# Side-chain requirements for a minibinder against a DUF4937 protein

The binding site on the DUF4937 domain-containing protein from Thermoactinomycetaceae poses a problem of mixed chemistry. Its strands and neighbouring helices present aliphatic and aromatic side chains interspersed with acids and bases, so a partner must cover nonpolar surface without stranding charges away from water.

Target sequence: MEIPDKGSITRTLKGKWLRAADCMIAPGQETHFLNVQQTVWNPALAQSAGMFGGMVAKAIHPPVRYLIFSFWEEEAQRTYTKKVAQLRQQAETDRDTITITGYLVEENERWLVTG

Starting design, a helical minibinder of 76 residues: DELEEFRNILLQITDDEELKEELREAVRKWKAGVPGYTKRLARVVLRIVKEAPRRVLEEGDEEIFEKLRELISSFR

Computed backbone of the complex, before any changes:
Amino acid sequence: MEIPDKGSITRTLKGKWLRAADCMIAPGQETHFLNVQQTVWNPALAQSAGMFGGMVAKAIHPPVRYLIFSFWEEEAQRTYTKKVAQLRQQAETDRDTITITGYLVEENERWLVTG
Amino acid sequence: DELEEFRNILLQITDDEELKEELREAVRKWKAGVPGYTKRLARVVLRIVKEAPRRVLEEGDEEIFEKLRELISSFR
């Protein structure tokens, strides 16, 4: 069977913006974090027309740590970023239990990593 | 683990050995909790996707591309 639109994979990954959230979770708070991810963040992300997917990964070693990637068109991520503070207030009633460090990585000529 | 599955798929869509090694190191270091590797991992991922050879994208294994699409889309 032929794949009728091989360009869809390229369009999915050609979002030009990657949001990376590095979530450090206090002991005993993993279930709460996952519930909030399922009930607040995932629905908000799914409703964003220019967010076309992502993935979630958990670190092997303590402390409990999650990496969340999401792939975006530029204007959609700008709109979502403006709403993040409100969503954060809904999602994180216990702010002291979750530390999130976020990164935006844009498509540009500096994709080479020097190390 | 989803990150390792993602890594394995990306390793199949690039033929740049330097990028492959960067990806393996970034995944390993991130999983071990080494500071500074979240941003490095994200950059390598985007570099591999953007620089994937047209040959791989057009002649690639349907199974590989379906797995990548499914993994990325499952987040929604």

All structures and outcomes here were predicted by computation, and none was tested experimentally. Each mutant in this ranked series was made from, and compared with, the best design so far, called the reference. A substitution was carried forward only if its mutant came out ahead.

## 1. E62R

Binder Glu62, on helix 4, had no stable contact with the target in the starting design. Reversing its charge left predicted binding about the same. Arg62 found no lasting partner either, which probably explains the indifference.

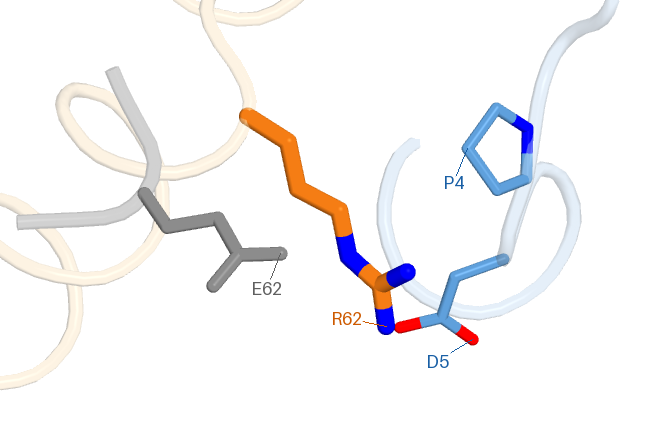
E62R near target Pro4 and Asp5, with the old binder laid onto the new pose (old side chain gray, new one orange, target residues blue). Dashes in these pictures mark polar contacts in a single prediction; the discussion ignores those that don't recur across predictions.

## 2. W30S

Serine replaced binder Trp30, which lay on helix 2 against target Ala59, Arg65, Tyr66 and Leu67. The mutant came out behind in the prediction. It could not be placed reliably on the target, so loss of the broad indole surface is only a plausible explanation.

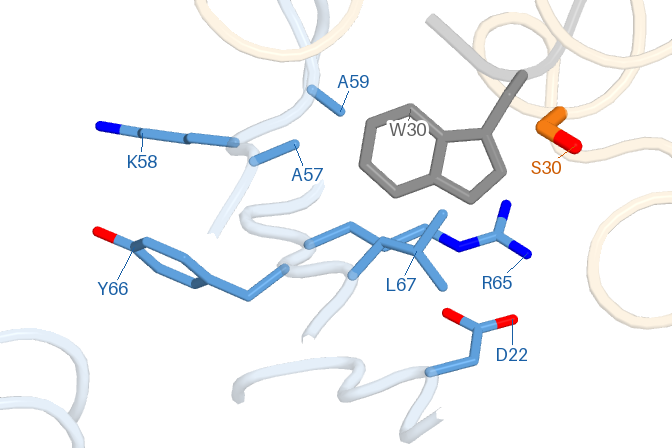
W30S beside target Ala59, Arg65, Tyr66 and Leu67.

## 3. W30D

The same tryptophan, resting on target Arg65 and its neighbours, was changed to aspartate. This was predicted to impair binding. No dependable pose emerged, and thus no evidence of pairing with the arginine. Like serine, aspartate was probably too small and polar to replace the ring.

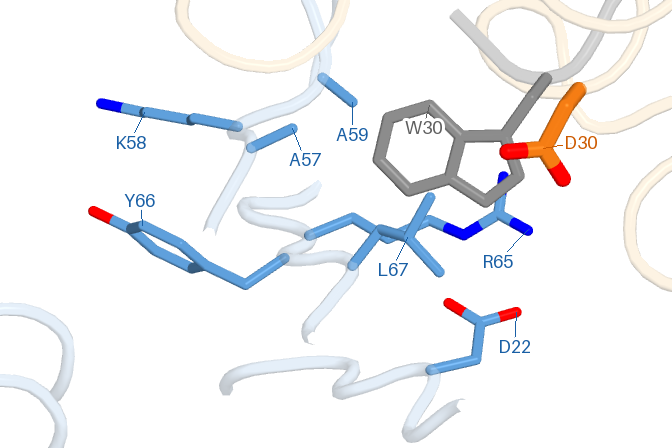
W30D laid onto the earlier design's pose, near target Asp22, Arg65 and Leu67.

## 4. K31T

Binder Lys31, on helix 2, only grazed target Ala59, Ile60 and His61. With threonine there, the mutant finished about level with the reference in the prediction. Thr31 made no persistent contact, suggesting a peripheral position. Binder Leu3 gained packing on target Met55, and binder Val45 on target Leu18, without evident benefit.

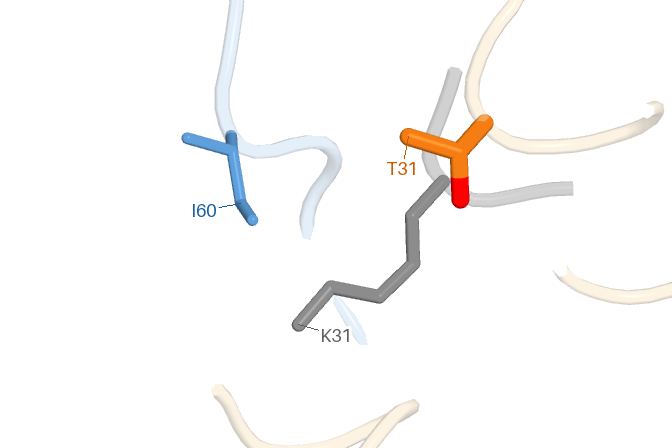
K31T near target Ile60.

## 5. L57E

Glutamate was placed on helix 3 at binder Leu57, which had brushed target Lys6. Predicted binding was essentially unchanged. Glu57 formed a hydrogen bond to target Thr10, which binder Pro53 now also touched, but the bond may merely have replaced one to water.

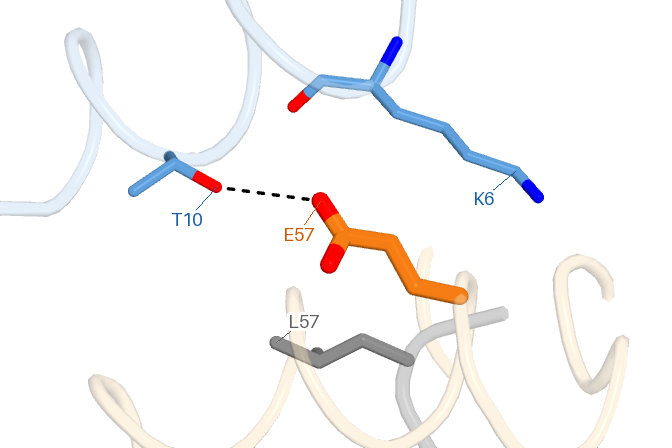
L57E near target Lys6 and Thr10, with the old binder laid onto the new pose.

## 6. P53A

Alanine replaced binder Pro53, which sat within helix 3 and had no steady partner on the target. The substitution was predicted to improve binding greatly, and this mutant became the reference.

Ala53 packed against target Leu13, and the pose shifted. Binder Glu2 gained a main-chain hydrogen bond with target Lys58, and binder Phe6 reached target Val56 and Ala57. Meanwhile, binder Ile72 lost its main-chain bond with target Gly54, and binder Phe75 left target Met55. Proline lacks the amide hydrogen needed for regular helical bonding, so alanine may have let the helix seat better as well as adding a small nonpolar contact.

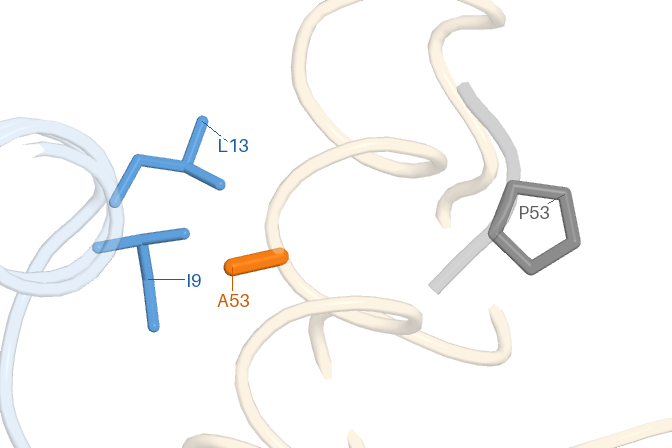
P53A near target Ile9 and Leu13, with the old binder laid onto the new pose.

## 7. L46F

In the new reference, binder Leu46 on helix 3 touched target Leu18, Phe71 and Glu107. Phenylalanine came out far ahead in the prediction, making P53A/L46F the reference.

Phe46 kept those partners and extended to target Lys16, Trp17, Val105 and Glu106. The larger, flat ring apparently covered strand surface that leucine had left open. Elsewhere, binder Leu3, Phe6 and Val49 gained packing on target Ala59, Phe69 and Met55, respectively, while binder Glu2 lost its contacts with target Ala57 and Lys58.

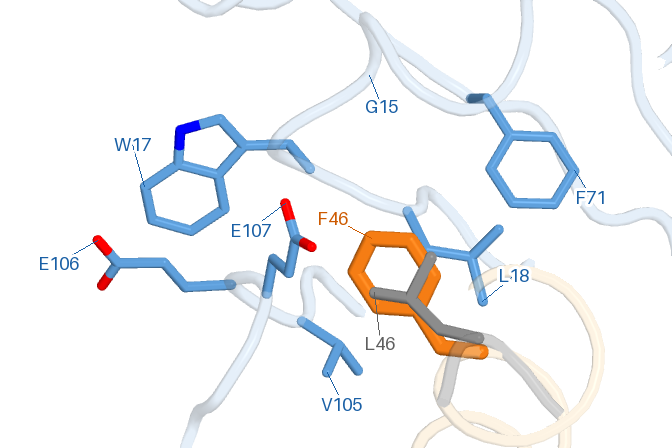
L46F among target Trp17, Leu18, Phe71, Val105 and Glu107.

## 8. K39S

Binder Lys39, on helix 3, lay against target Val105 and formed a salt bridge with target Glu109. Shortening it to serine was predicted to impair binding severely. Ser39 touched target Tyr103 instead, and binder Lys50 lost its hydrogen bond to the target Thr12 backbone. Serine presumably lacked both the reach and the charge that suited lysine here.

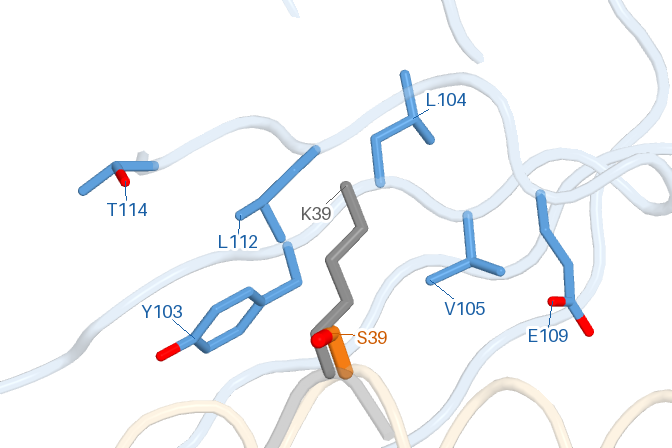
K39S near target Tyr103, Val105 and Glu109.

## 9. W30Y

Binder Trp30 now packed against target Asp22, Ala59, Arg65 and Leu67, with hydrogen bonds to Asp22 and, through its own backbone, to Arg65. The tyrosine mutant fell far behind in the prediction.

Tyr30 retained all these partners, so the local contacts do not readily explain the result. Binder Phe46, Val49 and Ile72 each lost some packing, hinting that the indole's particular shape helped position the rest of the binder.

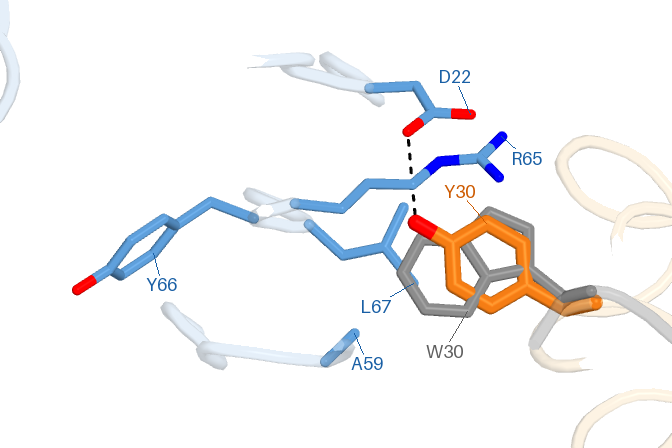
W30Y beside target Asp22, Ala59, Arg65 and Leu67.

## 10. A42L

Leucine replaced binder Ala42, which faced target Phe69 from helix 3. A large impairment of binding was predicted. Leu42 kept that contact and added target Leu18, Ala20, Leu67, Tyr103 and Trp111, yet binder Lys39 lost its salt bridge, and both it and binder Arg43 left target Val105. The extra bulk probably displaced neighbouring interactions worth more than those it supplied.

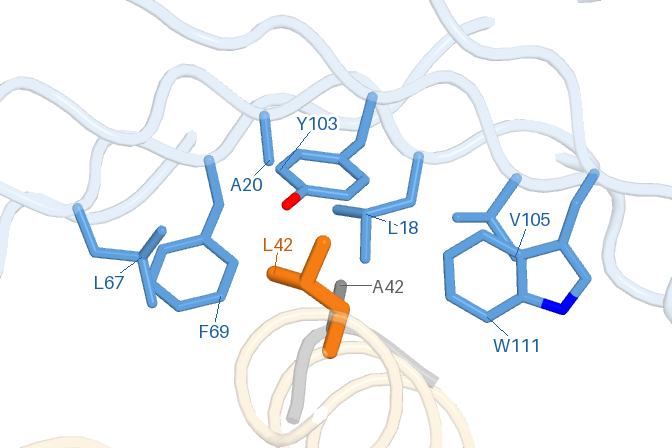
A42L among target Leu18, Ala20, Phe69, Tyr103 and Trp111.

## 11. R40E

Binder Arg40, on helix 3, had no sustained contact with the target. Changing it to glutamate put the mutant far behind in the prediction. Glu40 touched target Trp111, and binder Leu41 lost contact with target Leu67. These changes hardly account for so large an effect, although repulsion from target acids such as Glu109 may have contributed.

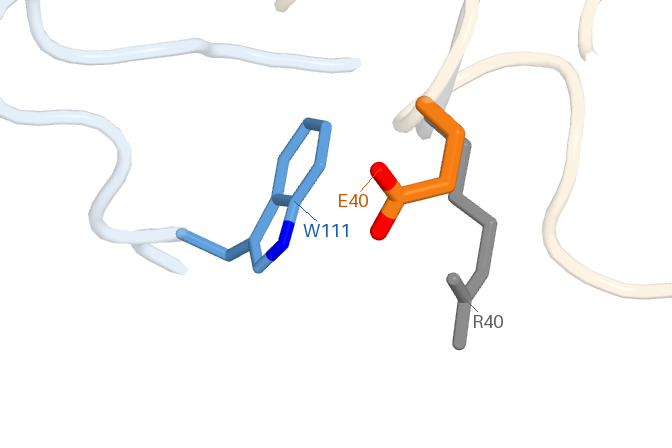
R40E beside target Trp111.

## 12. I72M

Methionine replaced Ile72 in the binder's terminal loop, where it had rested on target Ile9, Thr12 and Met55. The substitution was predicted to impair binding. Met72 touched target Thr12 and Gly53, and contacts along the loop changed, with binder Ser73 losing its main-chain bond to target Gly54. A flexible, unbranched chain may have anchored the loop less well.

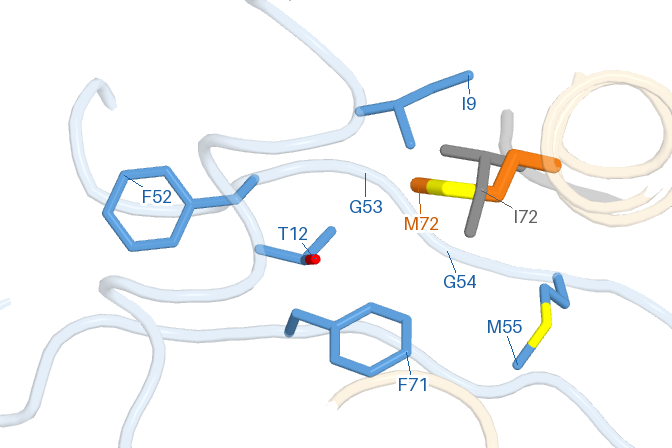
I72M near target Ile9, Thr12, Gly53 and Met55.

## 13. L57I

By this stage, binder Leu57 packed against target Thr10 and Leu13. Its isomer, isoleucine, came out behind in the prediction. Ile57 kept both partners and, together with binder Val56, reached target Ile9, while binder Ile72 lost target Ile9 and Met55. The altered branching may have disturbed that shared packing. The neutral L57E had been tested before the pose shifted, when this position was barely engaged.

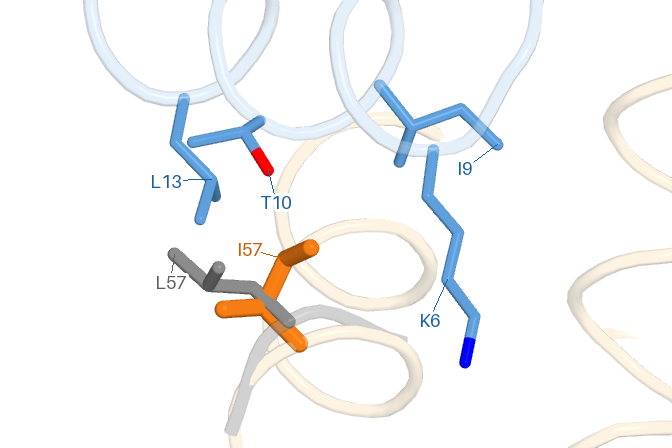
L57I beside target Ile9, Thr10 and Leu13.

## 14. S74F

Binder Ser74, in the terminal loop, made only glancing contact with target Ala46 and Met51. Phenylalanine there was predicted to impair binding greatly. The ring merely skimmed target Val56, while binder Ile72 lost target Ile9 and Met55. It seems to have unsettled the loop without finding a pocket of its own.

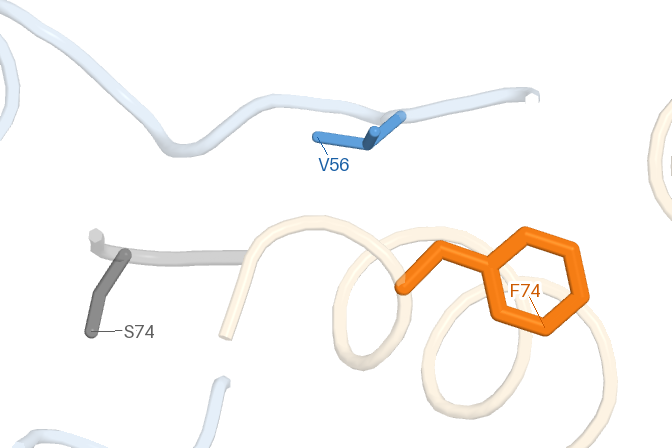
S74F near target Val56, with the old binder laid onto the new pose.

## 15. K39L

Leucine was substituted for binder Lys39, the partner of target Val105 and Glu109. In the prediction, this mutant came out behind. Leu39 packed against target Tyr103 and Trp111 but could form no salt bridge, and binder Phe6 lost target Met55 and Phe69. Its nonpolar surface may have partly offset the missing charge, which would fit a smaller penalty than serine incurred.

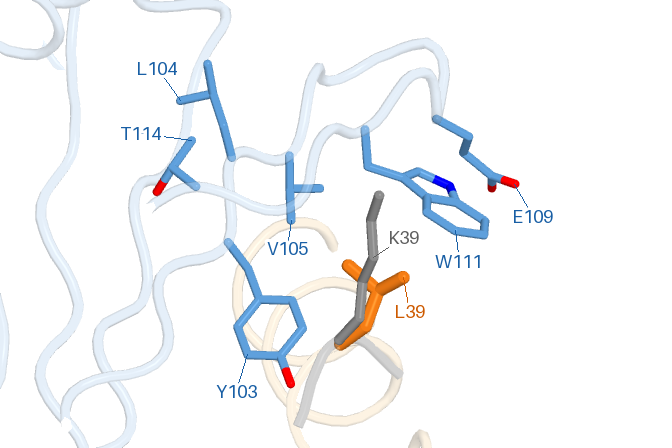
K39L near target Tyr103, Val105, Glu109 and Trp111.

## 16. K50Y

Binder Lys50, on helix 3, donated hydrogen bonds to the backbone of target Thr12, Leu13 and Gly15 and formed a salt bridge with target Glu107. Tyrosine left the mutant far behind in the prediction. Its pose was too uncertain for contacts to be assigned, but a neutral phenol probably could not replace an ammonium group held between the end of a helix and a carboxylate.

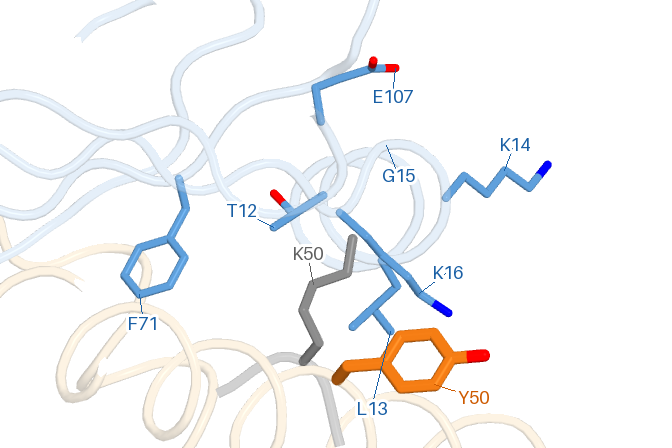
K50Y near target Thr12, Leu13, Gly15 and Glu107.

## 17. R69D

Aspartate replaced binder Arg69, which leaned on target Ile9 from helix 4. Binding was predicted to be strongly impaired. Asp69 scarcely reached target Ser8 and Ile9, and binder Glu62 lost a salt bridge with target Lys6. Arginine's long chain probably covered the isoleucine in a way that a short acid could not.

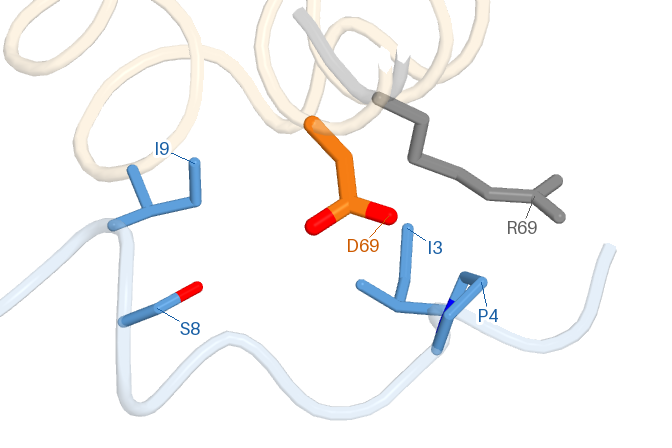
R69D near target Ser8 and Ile9.

## 18. I72T

Binder Ile72, against target Ile9, Thr12 and Met55, was changed to the smaller, more polar threonine. The mutant came out far behind in the prediction. Thr72 lay against target Glu2 and Ile3 instead, and the binder lost both the Ser73 main-chain bond and the Lys39 salt bridge. Taken with I72M, this suggested a need for isoleucine's combination of branching and nonpolar bulk.

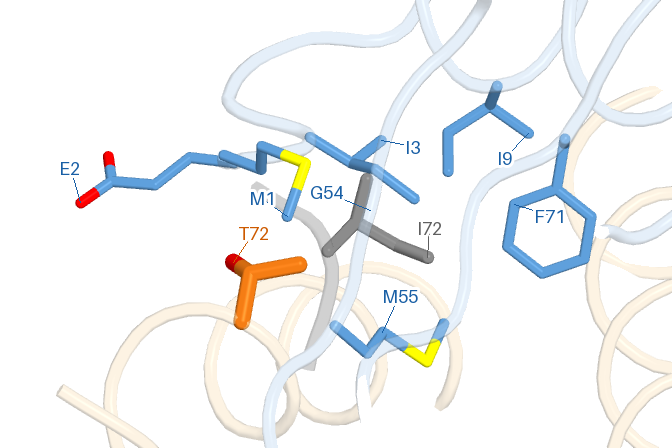
I72T near target Glu2, Ile3, Ile9 and Met55.

## 19. E62N

In the reference, binder Glu62 formed a salt bridge with target Lys6. Replacing it with asparagine was predicted to impair binding by a wide margin. Asn62 still hydrogen-bonded to the lysine, but the charge pairing was gone, as was the salt bridge of binder Lys39. The contrast with the neutral E62R suggests that the acid mattered only once the pose had given it a partner.

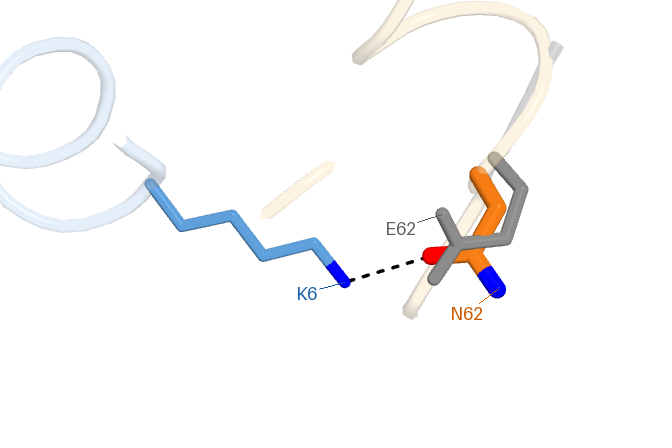
E62N beside target Lys6.

## The final design and the preferences of the site

The best design was P53A/L46F, which came out far ahead of the start in the prediction and had a confidently modelled interface.

Final sequence: DELEEFRNILLQITDDEELKEELREAVRKWKAGVPGYTKRLARVVFRIVKEAARRVLEEGDEEIFEKLRELISSFR

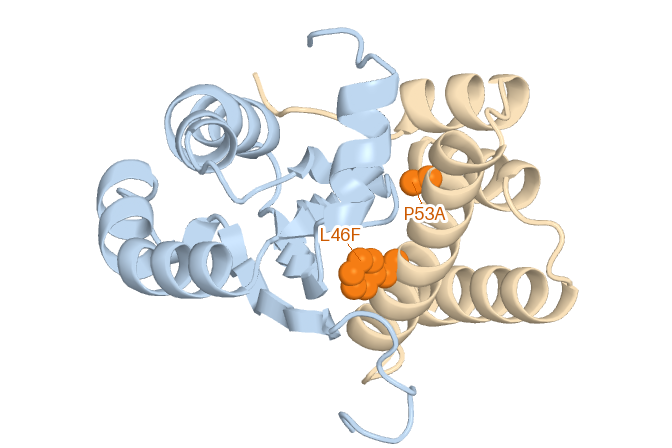
The final complex, with the target pale blue, the binder pale orange and the P53A/L46F side chains as orange spheres.

The predictions favoured an interface built around binder helix 3, with side-chain size matched to each position. They preferred phenylalanine at 46, spread over target Leu18, Phe71 and Val105, but alanine at 42 against target Phe69 and a helix-compatible alanine at 53 against target Leu13. Beyond this helix, binder Trp30 over target Arg65 and Leu67, and binder Ile72 between target Ile9 and Met55, outranked every replacement tried. Binder Phe6, Phe65 and Phe75 also packed on the target but were never varied.

Around this nonpolar core, the predictions favoured complementary charge: binder Lys39 opposite target Glu109, binder Lys50 between target Glu107 and the nearby backbone, and binder Glu62 opposite target Lys6. They also preferred arginine to the acids tried at binder positions 40 and 69. They weighed against proline at 53, added bulk at 42 or 74, loss of the salt bridges, and even the conservative exchanges W30Y, L57I and I72M.